The starting design is a 118-residue nanobody that sits against helices and loops of a fasciclin domain-containing protein from an Acidimicrobiia bacterium. All structures and binding changes described here are computed, not measured.

Target sequence: MWEILDTCLELSKARDYVEQAGLQDLLDDIEAPMTLLAPTNDAFEQLEQSPGGSELLADDEQLRDLMERHILQGRVRSGELFADEELETFGGDVLAVDLENETIEDATVEAPDLEEGNGVVHAIDLVLLP

Starting design: QVQLQESGGGLVQPGGSLRLSCAASGSSFRTLIDGWYRQVPGKERELVATILTGSFTVFADSARGRFTISRGNAKNTVYLQMNNLKPEDTAVYYCWSLVRRRRQYETWGQGTQVTVSS

Modelled complex:
């Protein structure tokens, strides 16, 4: 997972925020594969420019809760992402899926099925705010 | 399109209190970030307070400790409680929201005048 985040220039903020949230070990666990719904750098920049957004991202507890909302247990490939109208996240939130428009909480998957080692990454165009 | 409507403005003496309300209306929408801005004529609007996920709030330095921001229980309503008001708090107050309705977009209220004068 980390090589995709390191080498993909559009996902460098997602990598940095996962690291800041202390979730790197969770995503590196070869015995428990994970799926990351990784917002693009533009998606994070939009939140950072929103009122209170940069303060939210600087608060360690809020950032961890937010990033856990972007993590699914197991290898969830794009076919499974759009199989049901709901996705349960690692953080315990339930994300709404629009099967007709293929969006997750209004986010569009810009680059699906980026696979590395024991994990899957999907690049999405919005940060998934609760 | 989601519409925001402010209420609760008016004239108050220094040291007094006001509670501003912002009601959001529309169909099939959710507010993601809510905030209050204010504008003095001839100046740019400035952020006063914002409320994000759950109870996470951010305040401008001039408002911190005197103002609180909250959401109502049943309706898409945001409140700004303003205590210990000062003449420099005189402005038009606007509510603002980042809303989700098929797409994310910003929307603004029409503004409500707050005047702090003895």

Residues are numbered sequentially along each chain, not by an antibody scheme. All three of the binder's recognition loops take part. CDR2 lies along the target from Pro51 to Gln62, CDR1 reaches target Glu105 and Leu129, and CDR3 meets target Pro51, Glu105, Asp106 and Leu126. Every substitution is made in the binder.

## Phe56Trp and Val58Ala

Problem: In CDR2, Phe56 rests against target Glu55, Leu56, Asp59 and Gln62, and Val58 against Gly52 and Glu55. Is predicted binding up, down or flat after Phe56Trp and Val58Ala?

Solution: Far down, with no reliable bound pose. The larger ring may crowd the helix, or alanine may leave a gap. The starting design stays.

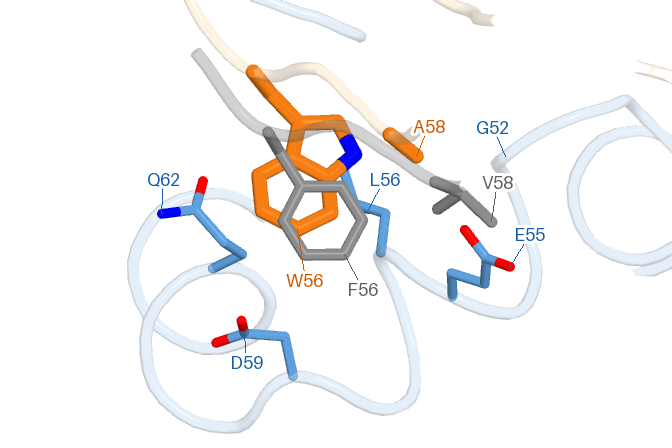
Phe56Trp and Val58Ala, with old side chains in gray, new ones in orange, and target Gly52, Glu55, Leu56, Asp59 and Gln62 in blue. In every panel, a dashed line is a polar contact in that particular model; the text follows the consensus of the predictions, so the two can differ.

## Leu52Ser

Problem: Leu52 in CDR2 covers target Gly52 and Leu56. How does Leu52Ser change binding?

Solution: It erodes predicted binding, so leucine stays. Serine only grazes target Leu56 and is probably too small and polar to cover this patch.

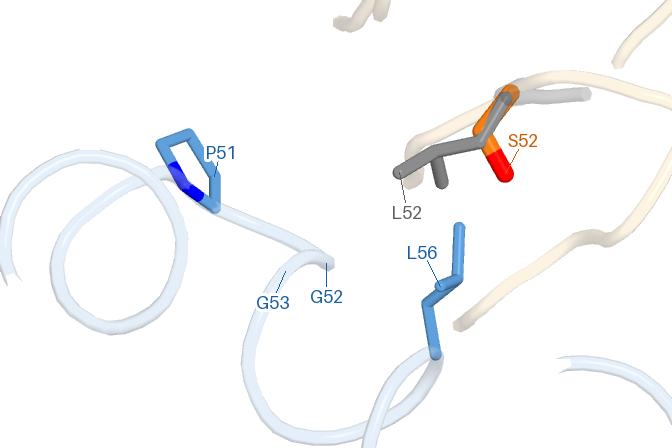
Leu52Ser beside target Pro51, Gly52, Gly53 and Leu56.

## Phe56Leu

Problem: Phe56Leu replaces the ring lying on target Glu55, Leu56, Asp59 and Gln62 with a smaller, branched side chain. Does it compromise binding?

Solution: Yes, predicted binding suffers badly, and the variant is dropped. No dependable pose emerges. Hydrophobicity alone seems insufficient here, suggesting that the ring's size and flat shape matter.

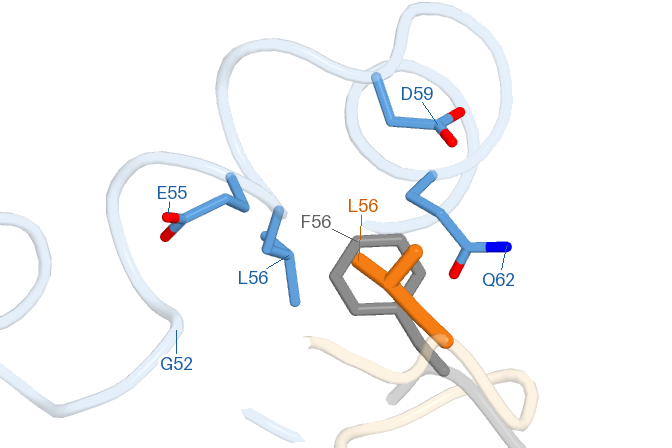
Phe56Leu beside target Glu55, Leu56, Asp59 and Gln62.

## Ile33Leu and Leu52Glu

Problem: Ile33 in CDR1 touches target Leu129, while Leu52 meets target Gly52 and Leu56. What do Ile33Leu and Leu52Glu do to affinity?

Solution: Predicted affinity falls sharply, and neither is kept. The binder cannot be placed with confidence. Burying a charge on a nonpolar patch is a plausible cause, though the two substitutions are not separated.

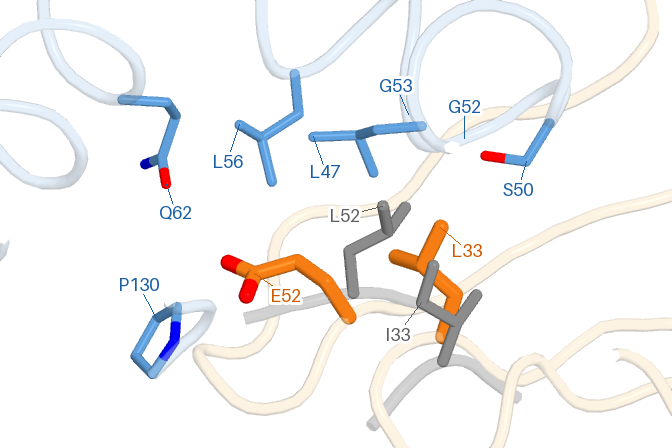
Ile33Leu and Leu52Glu near target Leu47, Ser50, Gly52 and Leu56.

## Thr50Leu and Arg100Glu

Problem: Thr50 in CDR2 touches target Pro51 and hydrogen-bonds to its backbone. Arg100 in CDR3 forms salt bridges with target Glu105 and Asp106. Does binding go up, go down or stay flat with Thr50Leu and Arg100Glu?

Solution: Modelled binding goes far down, leaving no trustworthy pose, and both are discarded. Leucine lacks threonine's hydroxyl, and glutamate would face two acids. Either could be responsible.

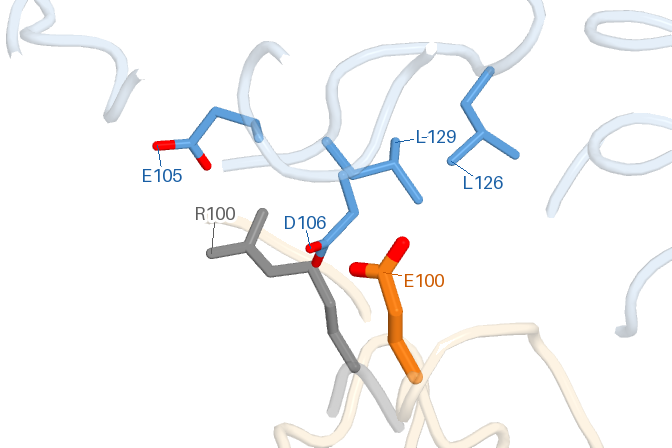
Arg100Glu near target Glu105, Asp106 and Leu126.

## Phe56Lys and Gln104Leu

Problem: Phe56 lies across target Leu56 and its neighbors, and Gln104 in CDR3 touches target Leu126. How do Phe56Lys and Gln104Leu alter binding?

Solution: They severely erode predicted binding and are set aside. No convincing pose remains. Given the Phe56Leu result, the missing ring is the likelier cause, but Gln104Leu cannot be judged separately.

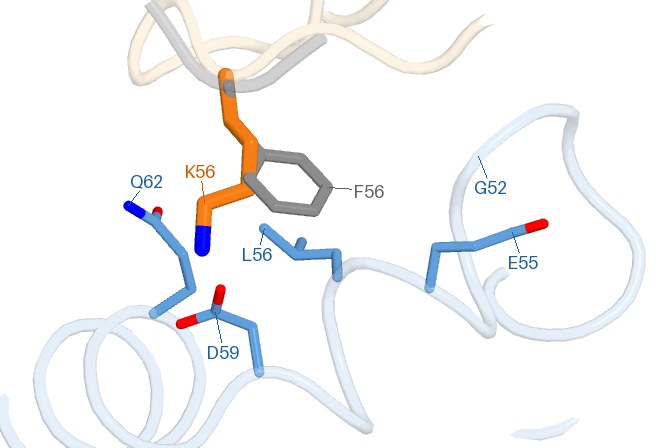
Phe56Lys, laid onto the earlier design's pose, beside target Glu55, Leu56, Asp59 and Gln62.

## Ile33Val

Problem: Ile33Val trims one carbon from the side chain touching target Leu129. Is binding compromised?

Solution: No, predicted binding is about the same, and the starting design remains the best so far. Valine touches target Ser50 instead. Nearby gains and losses may cancel: binder Arg100, for example, gains a salt bridge to target Asp125 but stops packing against Asp106.

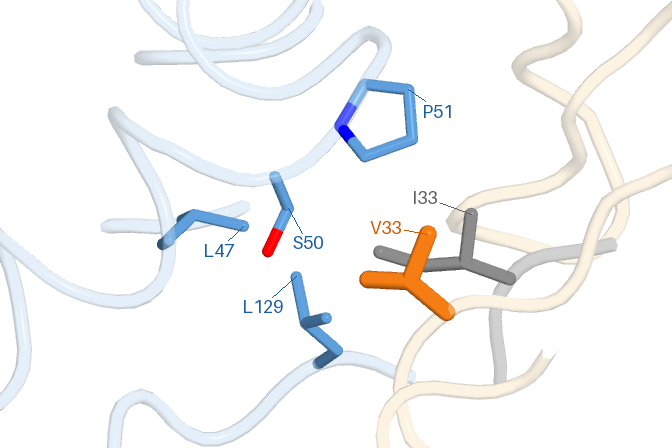
Ile33Val among target Leu47, Ser50, Pro51 and Leu129.

## Arg30Met and Ile33Arg

Problem: Arg30 in CDR1 pairs with target Glu105 but sits near the like charge of target Arg69. Ile33 contacts target Leu129. What is the effect of Arg30Met and Ile33Arg on affinity?

Solution: Computed affinity decreases greatly, with no reliable pose, so neither carries forward. The cost may come from losing the salt bridge, forcing a long charged side chain against a leucine, or both.

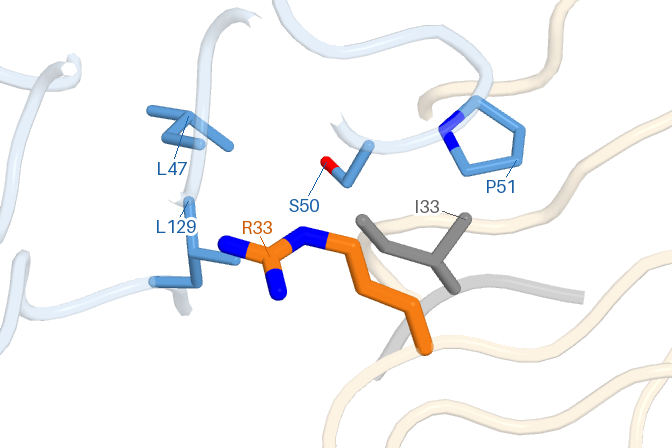
Ile33Arg among target Leu47, Ser50, Pro51 and Leu129.

## Leu32Tyr

Problem: Leu32 in CDR1 only brushes target Leu129 and Pro130. Is binding up, down or flat after Leu32Tyr?

Solution: Predicted binding is up, making this the best design so far. Tyrosine packs against target Leu126 and Leu129 and hydrogen-bonds to the backbone of Val127. A ring with a polar tip probably suits this mix of nonpolar side chains and exposed backbone. Binder Arg30 also gains a salt bridge to target Asp106 and escapes Arg69, while binder Thr53 loses its hydrogen bond to target Gln62.

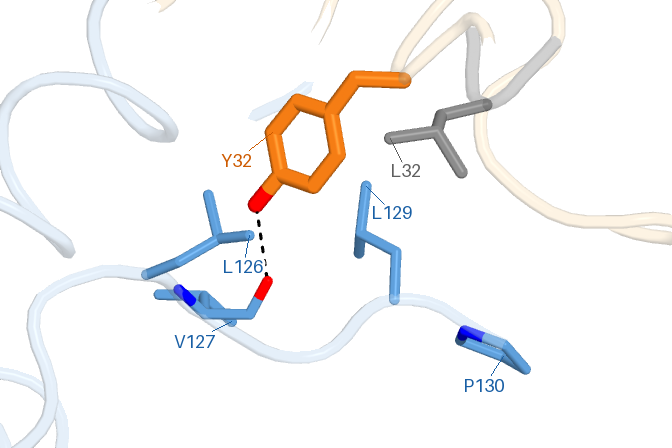
Leu32Tyr beside target Leu126, Val127, Leu129 and Pro130.

## Thr53Asn and Phe56Asn

Problem: In the Tyr32 design, CDR2's Thr53 touches target Pro130, and Phe56 still covers the patch around target Leu56. How do Thr53Asn and Phe56Asn change binding?

Solution: They erode modelled binding heavily, and both are dropped. The pose becomes uncertain, as with every earlier replacement of Phe56. That points to the lost ring, although Thr53Asn may contribute.

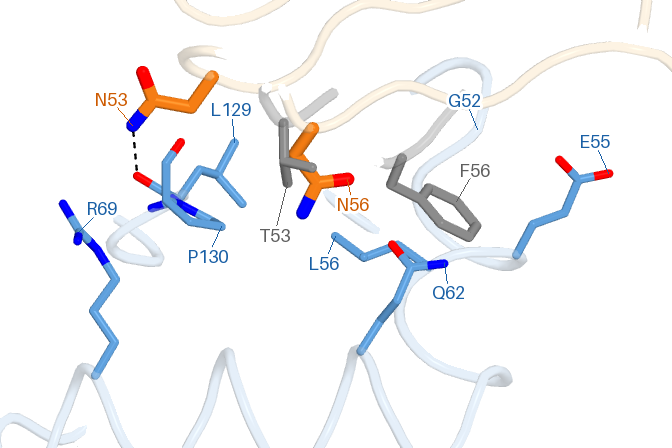
Thr53Asn and Phe56Asn near target Glu55, Leu56, Gln62 and Pro130.

## Leu52Phe

Problem: Leu52Phe enlarges the side chain covering target Gly52 and Leu56. Does it compromise binding?

Solution: Yes, predicted binding is far weaker, so leucine stays. Phenylalanine touches the same two residues, but despite some new contacts elsewhere, binder Tyr32 loses its hold on target Leu126 and Val127. The extra bulk may shift the binder out of position.

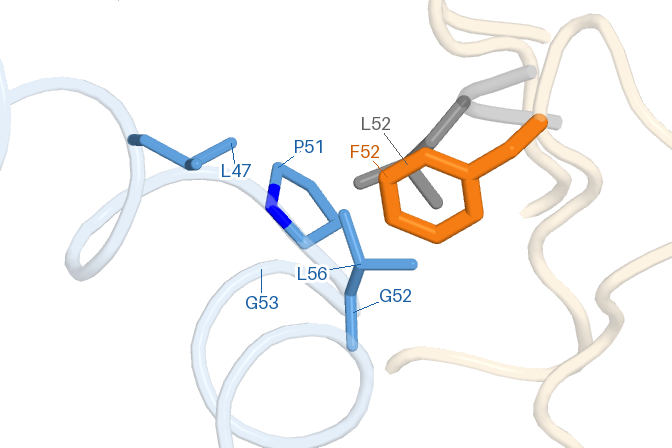
Leu52Phe beside target Pro51, Gly52 and Leu56.

## Tyr32Ile and Arg102Lys

Problem: Tyr32 engages target Leu126, Val127 and Leu129, whereas Arg102 in CDR3 hardly reaches target Asn101. How do Tyr32Ile and Arg102Lys affect affinity?

Solution: Expected affinity decreases, and neither is kept. Ile32 retains only target Leu129, and Lys102 makes no lasting contact. Losing tyrosine's reach and hydrogen bond is the likelier explanation, though it is not isolated here.

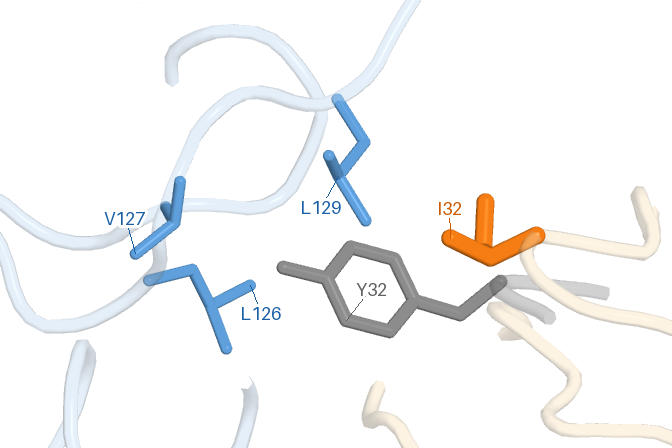
Tyr32Ile beside target Leu126, Val127 and Leu129.

## Leu98Asp

Problem: Leu98 in CDR3 just skims target Ser50. Does Leu98Asp send binding up or down, or leave it flat?

Solution: Down, in the prediction, so leucine stays. Aspartate skims the same serine, so local contacts explain little. The effect may be indirect: binder Tyr32 gives up target Leu126 and Val127 and hydrogen-bonds to Asp106, which loses its salt bridge with binder Arg30.

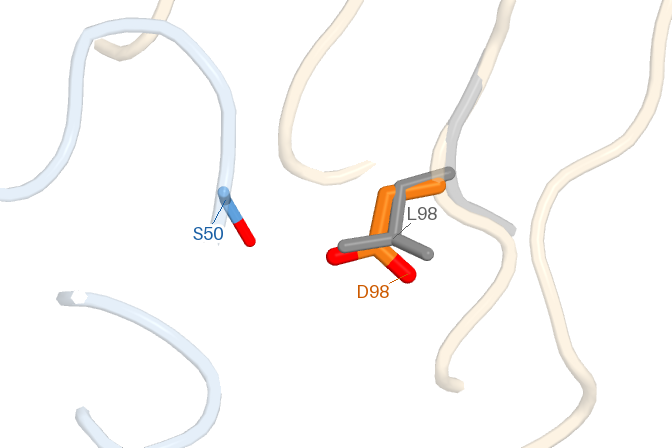
Leu98Asp beside target Ser50.

## Arg100Leu and Gln104Leu

Problem: Arg100 now lies against target Asp106 and Leu126, with a hydrogen bond to the Asp106 backbone and a salt bridge to Asp125. Gln104 hydrogen-bonds to target Gln46. What do Arg100Leu and Gln104Leu do to affinity?

Solution: Predicted affinity increases, and both join Tyr32 in the best design so far. Leu100 rests on target Asp106, and Leu104 on target Gln46 and Leu126. Exposed polar bonds compete with water, so burying nonpolar surface may be worth more here. The credit belongs to the pair.

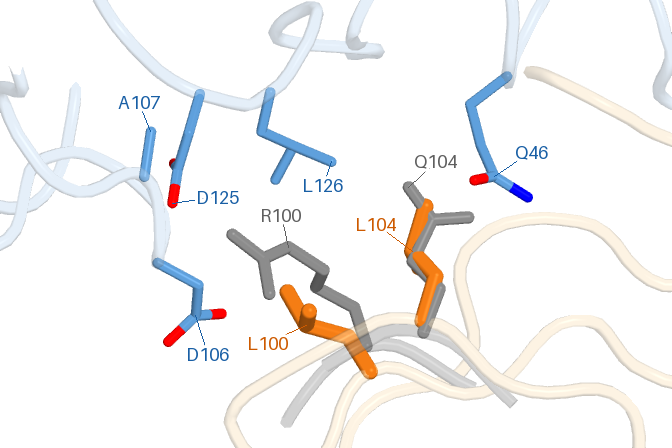
Arg100Leu and Gln104Leu near target Gln46, Asp106, Asp125 and Leu126.

## Gly54Pro and Arg101Gly

Problem: Neither Gly54 in CDR2 nor Arg101 in CDR3 touches the target consistently. How do Gly54Pro and Arg101Gly change binding?

Solution: They boost predicted binding, and both carry forward. Pro54 only grazes target Pro130 and Gly101 makes no stable contact, so contacts do not explain the gain. Proline may stiffen its loop, or glycine may let CDR3 settle more comfortably.

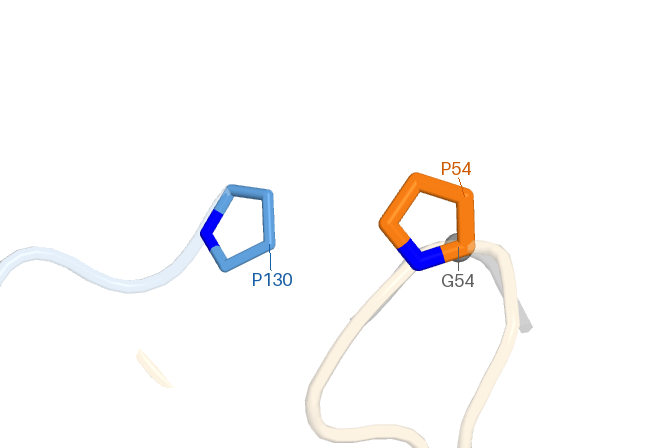
Gly54Pro beside target Pro130.

## Tyr32Glu and Thr53Met

Problem: Tyr32 holds target Leu126, Val127 and Leu129, and Thr53 touches target Pro130. Do Tyr32Glu and Thr53Met compromise binding?

Solution: Yes, computed binding drops steeply, and both are rejected. Met53 reaches target Leu56, Asp65, Leu66 and Pro130, but Glu32 scarcely meets Leu129. Trading the ring for a charge beside the target's leucines probably outweighs anything methionine adds, though methionine may itself disturb the fit.

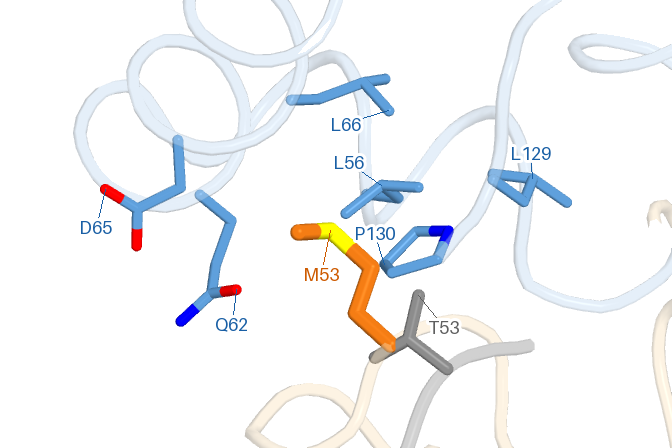
Thr53Met among target Leu56, Asp65, Leu66 and Pro130.

## What this target wants

The best design overall carries Leu32Tyr, Gly54Pro, Arg100Leu, Arg101Gly and Gln104Leu. It has a confidently modelled interface and is predicted to bind far better than the start.

Final design: QVQLQESGGGLVQPGGSLRLSCAASGSSFRTYIDGWYRQVPGKERELVATILTPSFTVFADSARGRFTISRGNAKNTVYLQMNNLKPEDTAVYYCWSLVLGRRLYETWGQGTQVTVSS

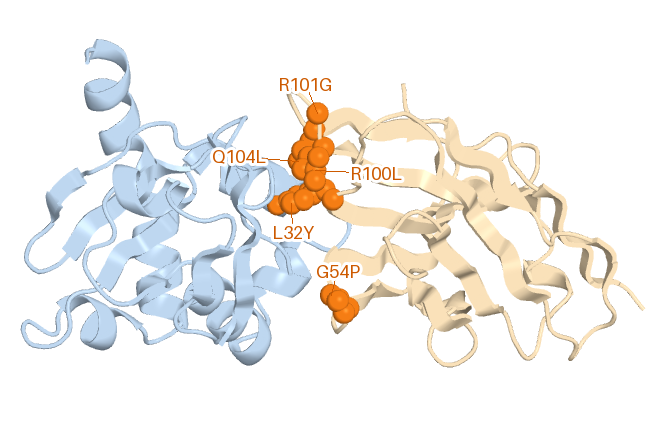
The final complex, with the target in pale blue, the binder in pale orange and side chains that differ from the start as orange spheres.

The predictions favor closely fitted, mostly nonpolar contact with two patches. On the target's Pro51 to Gln62 stretch, they favor phenylalanine at binder position 56 and a mid-sized hydrophobic residue, leucine, at 52. Binder Leu47, Thr50 and Trp96 surround target Pro51.

Around target Leu126 and Leu129, they favor tyrosine at binder position 32, which both packs and hydrogen-bonds to backbone, and leucines as a pair at 100 and 104. Position 33 accepts isoleucine or valine, and binder Arg30 supplies a salt bridge to target Asp106. Binder Pro54 and Gly101 help together, despite making little contact.

The predictions argue against replacing binder Phe56, making position 52 much smaller or bulkier, and putting aspartate at 98. Charges at 32, 33, 52 and 56 also look unfavorable, though each appears only alongside another substitution.